Interviewer: The target is a CRM domain-containing protein from Mycoplasmatota, possibly just one domain of it: MNFTGKQKAKLRSLANERPIMFQVGQNGLTSIVIKNILDNLHKYEVGRITVLKTCPDSFEDIISKLTENGIYVIYKIGKVLLLYKENKELKNRIKLT

The starting antibody Fv is: VH: EVKLVESGGGLVKPGGSLKLSCAASGFTFSNNFMSWVRQTPEKRLEWVVSIHPGGLTIYLDSVKGRFTVSRDNARNILYLQMTSLRSEDTAMYFCAREAKIDSGSGYSMDVWGAGTSVTVSS VL: DVLMTQTPLSLPVSLGDQASISCRSSQTLVYSNGNTYLDWFLQKPGQSPKLLIYKVSNRFSGVPDRFSGSGSGTDFTLKISRVEAEDLGVYYCFQSAHDPYTFGGGTKLEIK

Predicted complex (target, then binder):
């Protein structure tokens, strides 16, 4: 929902420890990409994607579709989106406090 | 053995509502995407909706706002609440498991139920 | 939407014949990761569809090796090297490379 600067910085630090989850290319943000993102976030809660120049979807459309799937887009740096989705069933959940 | 059993179909008038259920057994339901797929009287297959274990949903545009998919991971039940039903929603509704069969990031509907029939007619 | 066109609509065969079913997509099914998201399903009379082939050519668990899939881009084929009575039914191709997911119209395999 609303994230503080400290929370965003923590999520960025954790996301940077991991490789990019997916590069969104000429096919755009399709259901198969969303399913792979959700599976990754279910396991790790945070991750990054890159939107390639070949992608026909705008960043606005991509962010809207991710938000419809309950994925928080924490920020955009260049072509990279930092994504977050809480999994309350994880034992070692990311603590944002 | 992996099994999916749909129920809740029936005859309903246009504008009516129905709630379909799918009971799952023989696998870890909470780890899988689940789908509803329908087959029209003309035998055309149409993907309707997918739902993530965490409750997130991806709908066919023509049913968005009228159909609501949900899941009860504790009881291993998938639901489809249908409202504002139209004659074009008449179909056999199948519950399907979407599994990641290999490491190649693809998903396939590897287990299907027998289906439940929905007829929307005046 | 991606249109999936199957030919023929009906395929009468004798037992033991080779059968060949075509599926053509209106857009490439090759995804940016190099995978081609084209599946084949068989719906036997009175049954629900069952997965046969995933990602063009991979046989699903328990599917006999007389079934083979091939193709690339927009042009795909399912072959049955020696048709048996249990192979009768309607074959559907399916793509998940583009939203919404779409099925072909079906090909009915029947004994002449």
């Amino acid at each position: 929902m609303n994230f503080t600067g400290k929370q965003k910085a923590k999520l960025r630090s954790l996301a940077n420890e991991r490789p990019i989850m997916f590069q969104v290319g000429q096919n755009g943000l399709t259901s198969i990409v969303i399913k792979n993102i959700l599976d990754n976030l279910h396991k790790y809660e945070v991750g990054r994607i890159t939107v390639l120049k070949t992608c026909p979807d705008s960043f606005e459309d991509i962010i809207s579709k991710l938000t419809e799937n309950g994925i928080y887009v924490i920020y955009k740096i260049g072509k990279v989106l930092l994504l977050y989705k809480e999994n309350k069933e994880l034992k070692n959940r990311i603590k944002l406090t | 053995e992996v099994k999916l059993v749909e129920s809740g179909g029936g005859l309903v008038k246009p504008g009516g509502s129905l709630k379909l259920s799918c009971a799952a057994s023989g696998f870890t339901f909470s780890n899988n995407f689940m789908s509803w797929v329908r087959q029209t009287p003309e035998k055309r297959l149409e993907w309707v909706v997918s739902i993530h274990p965490g409750g997130l949903t991806i709908y066919l545009d023509s049913v968005k706002g009228r159909f609501t998919v949900s899941r009860d991971n504790a009881r291993n039940i998938l639901y489809l609440q249908m409202t504002s039903l139209r004659s074009e929603d008449t179909a056999m509704y199948f519950c399907a498991r979407e599994a990641k069969i290999d490491s190649g990031s693809g998903y396939s509907m590897d287990v299907w139920g027998a289906g439940t029939s929905v007829t929307v007619s005046s | 939407d991606v249109l999936m066109t199957q030919t023929p609509l009906s395929l009468p065969v004798s037992l033991g014949d080779q059968a060949s079913i075509s599926c053509r997509s209106s857009q490439t099914l090759v995804y940016s990761n190099g995978n081609t998201y084209l599946d084949w399903f068989l719906q036997k009379p009175g049954q629900s569809p069952k997965l046969l082939i995933y990602k063009v050519s991979n046989r699903f668990s328990g599917v006999p090796d007389r079934f083979s899939g091939s193709g690339s881009g927009t042009d795909f084929t399912l072959k049955i090297s020696r048709v048996e009575a249990e192979d009768l039914g309607v074959y559907y191709c399916f793509q998940s490379a583009h939203d919404p997911y779409t099925f072909g119209g079906g090909t009915k395999l029947e004994i002449k």

Designer: All the structures and binding changes here come from a computational model of the interface, not from measurement.

Interviewer: The first trial is L:Y37H. What does that tyrosine touch?

Designer: H: and L: mark the heavy and light chains, each numbered sequentially, and unprefixed residues are the target's. L:Y37 rests against I32. Predicted binding is essentially unchanged, so the parent sequence, our best so far, stays. Histidine also reaches I32, suggesting that either ring serves.

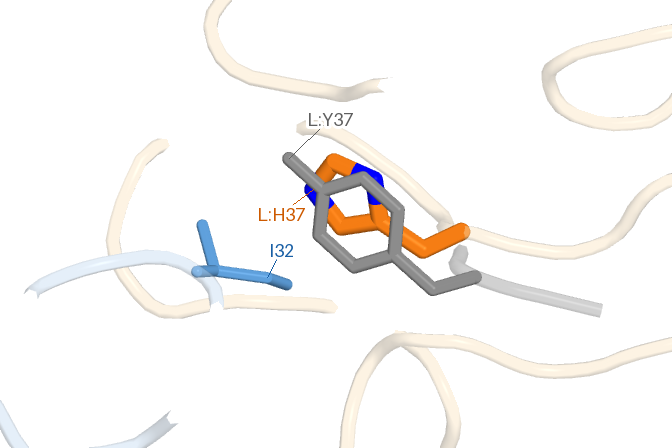
L:Y37H beside I32, with the old side chain gray, the new one orange and target residues blue. The close-ups each come from a single predicted structure, whose polar contacts are dashed; a bond that most other predictions lack is treated as absent in the text.

Interviewer: What about H:F33L, H:E98R, H:S105G and H:Y107I together?

Designer: H:F33 and H:Y107 lie against K35, H:E98 forms a salt bridge with it, and hydrogen bonds join H:Y107 to D39 and the H:S105 backbone to N36. The calculation disfavors the set and finds no reliable pose. Arginine may repel K35, but no replacement can be blamed individually.

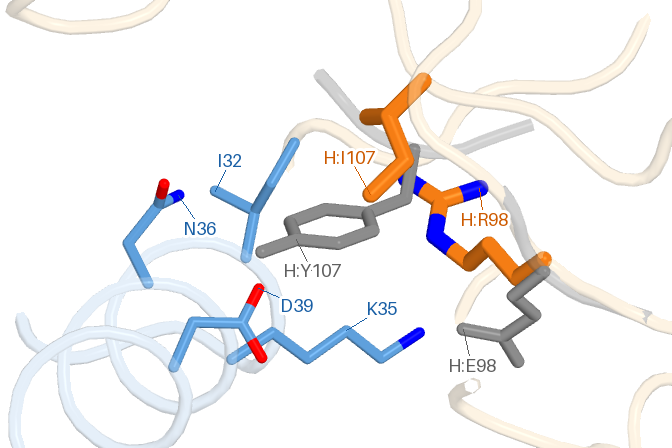
H:Y107I and H:E98R, overlaid on the parent's pose, with I32, K35, N36 and D39.

Interviewer: And H:S105A alone?

Designer: The serine bonds to N36 through its backbone. The calculation rates alanine about equal. It keeps that bond and touches F22, while L:Y31 loses its contacts with G28 and V33. The serine hydroxyl seems dispensable.

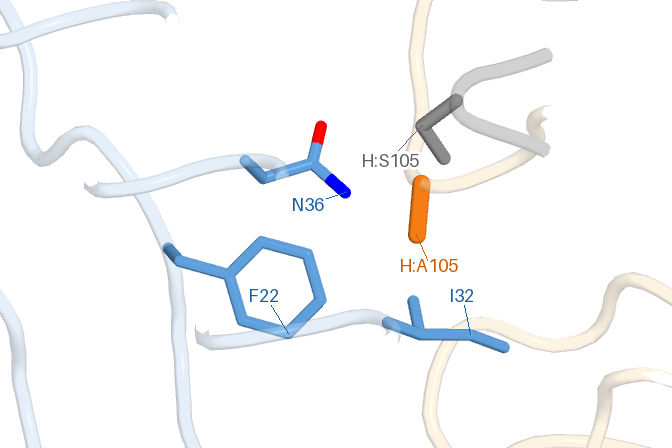
H:S105A with F22, I32 and N36.

Interviewer: Next come H:H52N, H:K100I, L:Y31F and L:Y37F.

Designer: H:H52 touches L38 and H42 and bonds to the L38 backbone, while H:K100 bonds to N36. L:Y31 covers F22, N27, T30, I32 and V33, bonding to T30 and the G28 backbone, and L:Y37 meets I32. This is a poorer predicted binder, with no dependable pose. Removing several hydrogen-bonding groups at once may be too much.

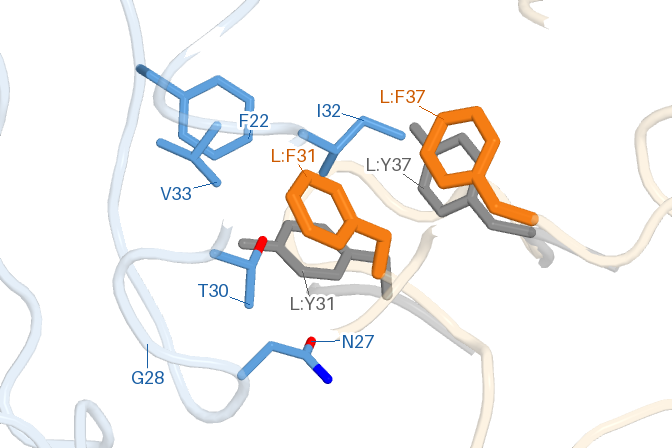
L:Y31F and L:Y37F, overlaid on the parent's pose, with F22, N27, G28, T30, I32 and V33.

Interviewer: What if H:H52W is the only replacement?

Designer: That swaps the histidine beside L38 and H42 for a larger ring, and predicted binding holds level. The pose shifts: tryptophan meets S31 and I34, and H:K100 gains a salt bridge to D39. Those gains may be offset by losses, including the contact of H:L56 with L38 and the bond from L:S32 to N27.

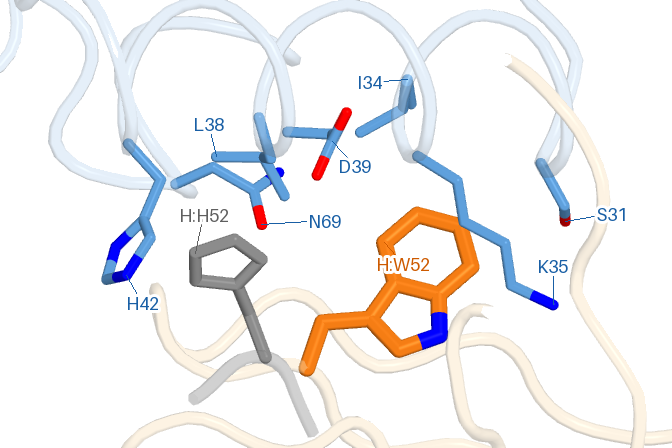
H:H52W with S31, I34, K35, L38, D39, H42 and N69.

Interviewer: How does H:Y107D fare?

Designer: The tyrosine lies along K35 and bonds to D39. Aspartate is disfavored by the calculation, and no trustworthy pose emerges. It probably misses the ring's packing and brings a negative charge too near D39.

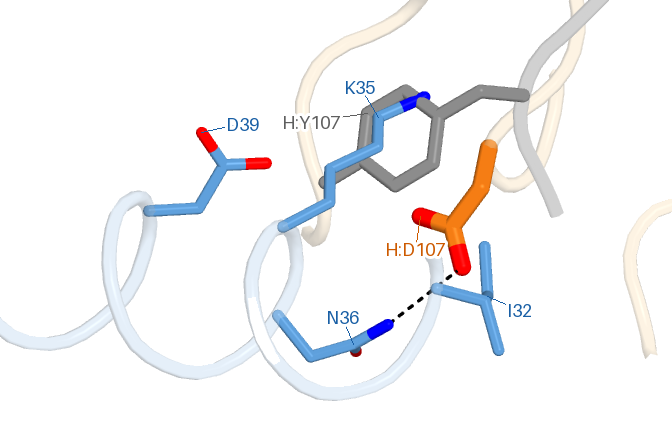
H:Y107D with I32, K35, N36 and D39.

Interviewer: And H:T57Q with L:D99S?

Designer: H:T57 only grazes N69, whereas L:D99 sits against T30 and S31, bonding to both the side chain and backbone of S31. The pair gives a poorer predicted binder whose placement is uncertain. Losing the aspartate's bonds is the likelier cause, though neither change is tested alone.

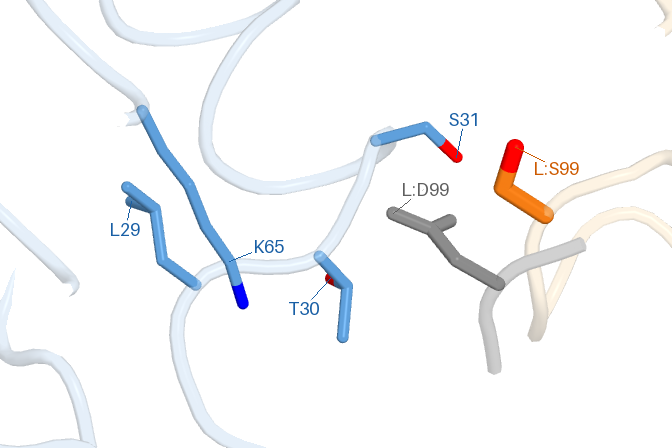
L:D99S with L29, T30, S31 and K65.

Interviewer: What happens with L:Y31M?

Designer: It replaces the tyrosine spread over F22, N27, T30, I32 and V33. The calculation sees little difference. Methionine keeps only the N27 contact, so the tyrosine apparently contributes less than its footprint suggests.

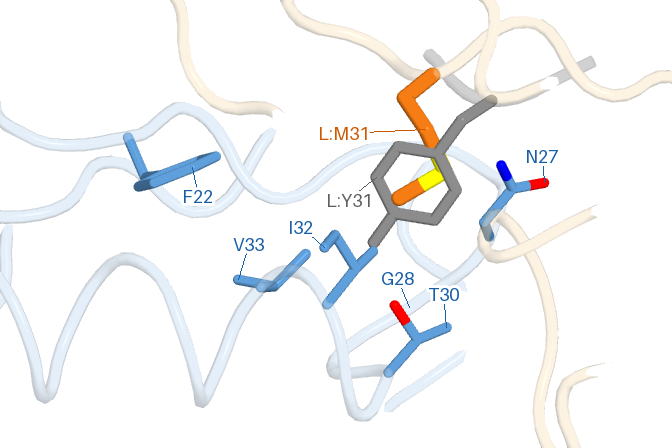
L:Y31M with F22, N27, G28, T30, I32 and V33.

Interviewer: Now take H:T57Q, H:E98Y, H:S105L and L:Y31S.

Designer: The old residues supply a light touch on N69, the K35 salt bridge, the backbone bond to N36 and that broad tyrosine patch, respectively. The combination is disfavored, with no convincing pose. Since L:Y31 tolerates methionine, I suspect the lost charge opposite K35 more, but the changes are confounded.

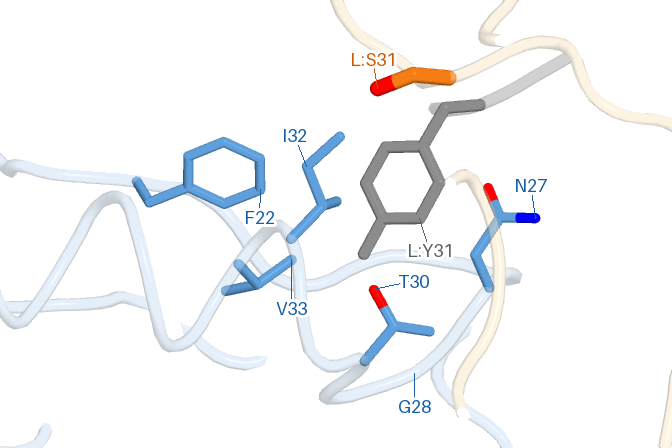
L:Y31S, overlaid on the parent's pose, with F22, N27, G28, T30, I32 and V33.

Interviewer: What does H:L56P do?

Designer: The leucine, in the second heavy-chain binding loop, contacts L38, N69 and K85. Proline makes a far better predicted binder and enters the parent sequence. It touches the same residues, while H:H52 gains a hydrogen bond to D39 and L:Y31 loses its bond to G28. Proline restricts the backbone, so it may hold the loop in a suitable shape; the contacts alone hardly explain so large a gain.

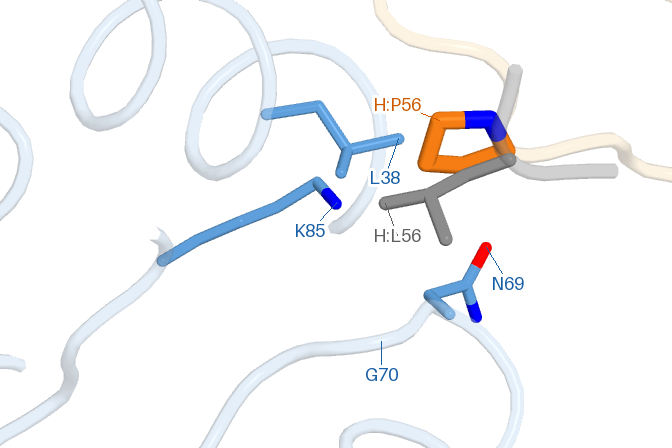
H:L56P with L38, N69, G70 and K85.

Interviewer: On that parent, what about H:H52F, H:G54S, H:S105G and L:H98Q?

Designer: H:H52 contacts L38, D39 and H42, and the H:S105 backbone bonds to N36. H:G54 just brushes H42, as L:H98 does N27. The calculation favors the set, and all four are carried forward.

In a shifted pose, H:F52 lies across S31, I34, K35 and L38, H:S54 bonds to N69, L:Q98 bonds to N27, and H:G105 retains the N36 bond. H:K100 gains a salt bridge to D39, and H:P56 trades L38 for E68. Phenylalanine plausibly suits this largely nonpolar helix face, but the credit belongs to the group.

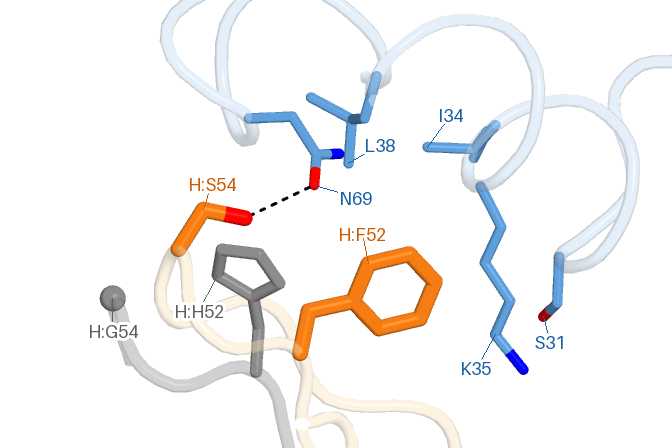
H:H52F and H:G54S, with the old binder overlaid on the new pose, beside S31, I34, K35, L38 and N69.

Interviewer: And H:N32S with L:Y31N?

Designer: H:N32 has no consistent target contact, while L:Y31 still covers F22, N27, I32 and V33 and bonds to T30. The result is a better predicted binder and becomes the parent sequence. H:S32 also stays clear of the target, L:N31 only skims F22, I32 and V33, and H:E98 now presses against K35. These contacts don't readily explain the gain, though again the tyrosine looks unnecessary.

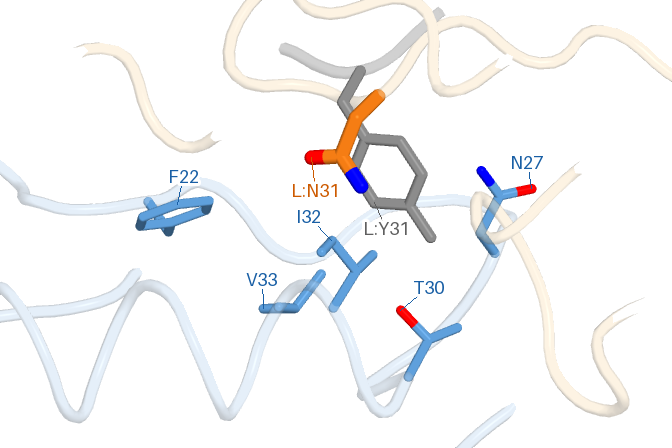
L:Y31N with F22, N27, T30, I32 and V33.

Interviewer: How about H:F52I with L:V30S?

Designer: H:F52 spans S31, I34, K35 and L38, and L:V30 grazes N27. The pair is disfavored by the calculation. L:S30 stays peripheral, while isoleucine meets K35, L38 and N69 but leaves S31 and I34, and H:P56 loses E68 and N69. A branched side chain may cover this helix less well than a flat ring.

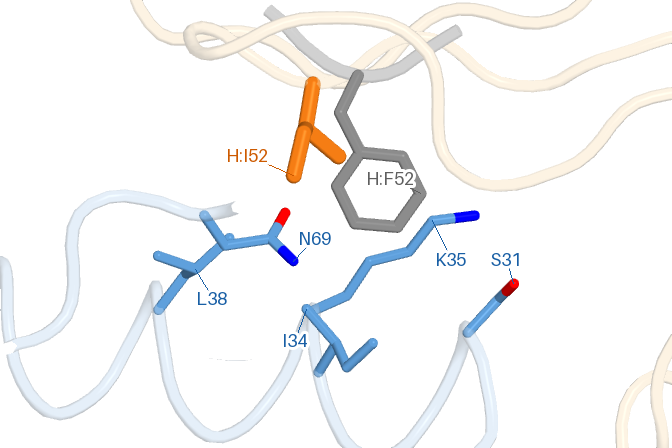
H:F52I with S31, I34, K35, L38 and N69.

Interviewer: Consider H:P56H, H:Y107N, L:N31I and L:A97Q.

Designer: H:P56 rests on E68 and N69, and H:Y107 on I32 and K35. L:N31 skims F22, I32 and V33, and L:A97 skims N27, T30 and I32. This is a far poorer predicted binder. Histidine bonds to E68 and isoleucine meets F22, but H:N107 scarcely reaches I32 or K35, and L:Q97 adds little. Losing both the proline and the tyrosine ring probably outweighs the new contacts.

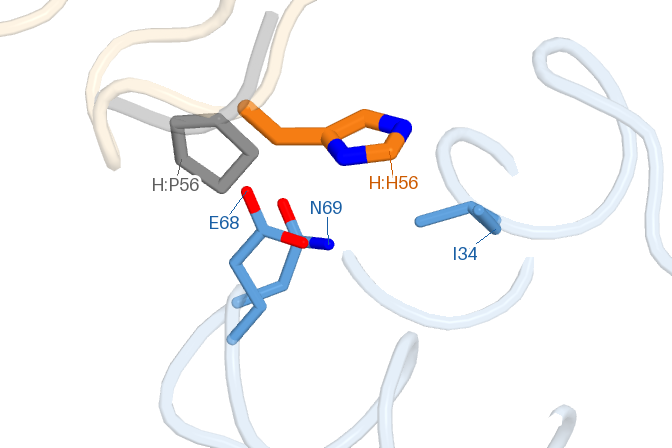
H:P56H with I34, E68 and N69.

Interviewer: What of H:F52Y, H:K100T, L:S32A and L:S96L?

Designer: H:F52 covers the helix from S31 to L38, and H:K100 pairs with D39, though near the like-charged K43. L:S32 bonds to the Q23 backbone, and L:S96 brushes I32. The calculation strongly disfavors this set. Leucine settles against I32, but tyrosine contacts only I34 and N69, and threonine and alanine give up the salt bridge and hydrogen bond. The bonds from H:G105 to N36 and L:Q98 to N27 also vanish, so the cost is probably shared.

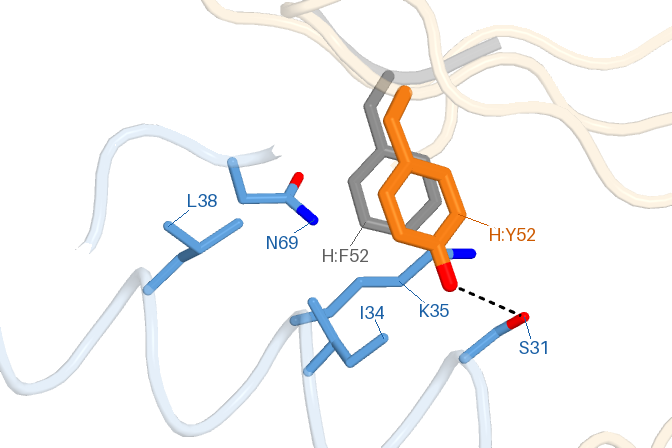
H:F52Y with S31, I34, K35, L38 and N69.

Interviewer: And L:Q98L by itself?

Designer: The glutamine touches N27 and hydrogen-bonds to it. Predicted binding barely moves, and the parent keeps glutamine. Leucine preserves the contact without the bond, which suggests that the bond is worth little.

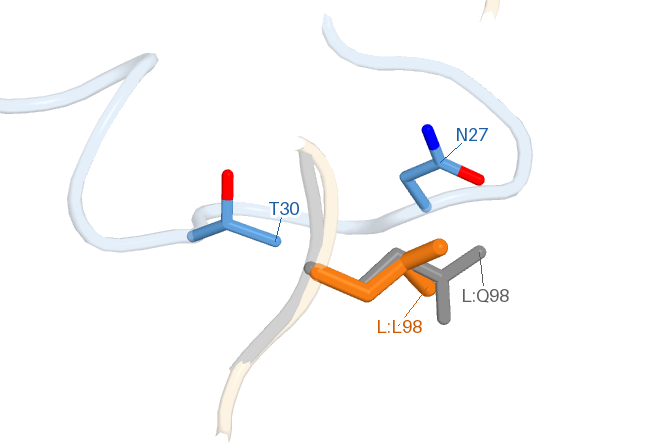
L:Q98L with N27 and T30.

Interviewer: What about H:F52L with L:D99N?

Designer: H:F52 lies on S31, I34, K35 and L38, while L:D99 sits against T30 and S31 and bonds to S31. Together the replacements make a much poorer predicted binder. Leucine retains only K35. Asparagine keeps the S31 bonds but loses the packing, and L:Y37 loses a bond to N36. Reduced coverage of the helix is a likely cause, though the missing charge may matter too.

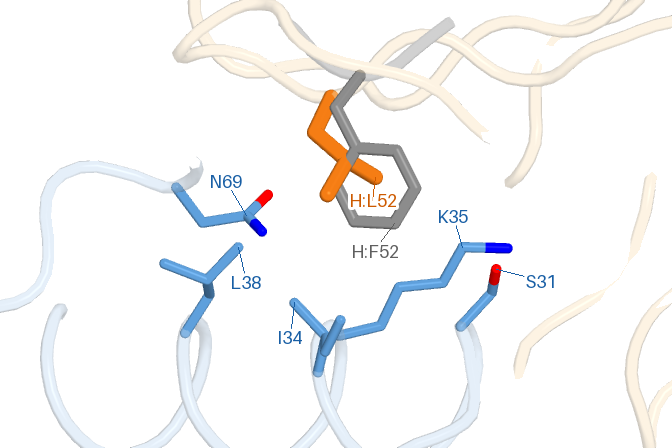
H:F52L with S31, I34, K35, L38 and N69.

Interviewer: And H:I58L, H:G105E, L:A97I and L:D99G?

Designer: H:I58 grazes S31, the H:G105 backbone bonds to N36, L:A97 lightly touches N27, T30 and I32, and L:D99 holds S31. The set is heavily disfavored by the calculation, with no credible pose. Larger side chains at H:105 and L:97 may crowd the interface, and glycine cannot supply the aspartate's side-chain bonds.

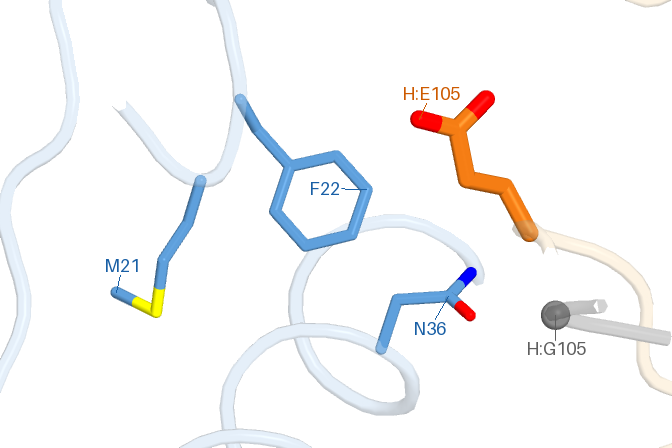
H:G105E with M21, F22 and N36.

Interviewer: Which design comes out best overall?

Designer: The one carrying H:N32S, H:H52F, H:G54S, H:L56P, H:S105G, L:Y31N and L:H98Q. It is a far better predicted binder than the start, and its interface is modelled with confidence: VH: EVKLVESGGGLVKPGGSLKLSCAASGFTFSNSFMSWVRQTPEKRLEWVVSIFPSGPTIYLDSVKGRFTVSRDNARNILYLQMTSLRSEDTAMYFCAREAKIDSGGGYSMDVWGAGTSVTVSS VL: DVLMTQTPLSLPVSLGDQASISCRSSQTLVNSNGNTYLDWFLQKPGQSPKLLIYKVSNRFSGVPDRFSGSGSGTDFTLKISRVEAEDLGVYYCFQSAQDPYTFGGGTKLEIK

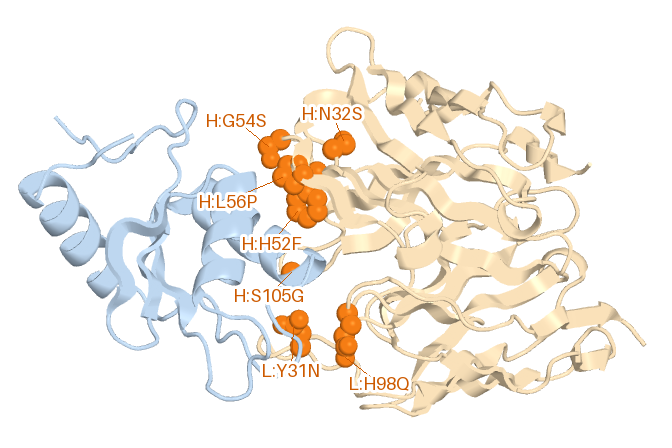
The final complex, with the target pale blue, the binder pale orange and side chains that differ from the start as orange spheres.

Interviewer: So what does this target want from a binder?

Designer: The predictions favor covering the helix from S31 to D39, centered on K35. That lysine is met by the acid H:E98, the rings of H:F33 and H:Y107, and a hydrogen bond from L:Y101. They also favor phenylalanine at H:52 across I34 and L38, aspartate at L:99 bonding to S31, lysine at H:100 opposite D39, and a small residue at H:105, whose backbone meets N36. Most of these preferences are inferred from contacts and grouped replacements. Proline at H:56, beside E68 and N69, is the only gain shown in isolation.

There is more freedom at L:31, L:37 and L:98, where single replacements leave predicted binding about level. The predictions argue against aspartate at H:107 and, less directly, against removing the charge opposite K35, the ring at H:52 or the aspartate at L:99.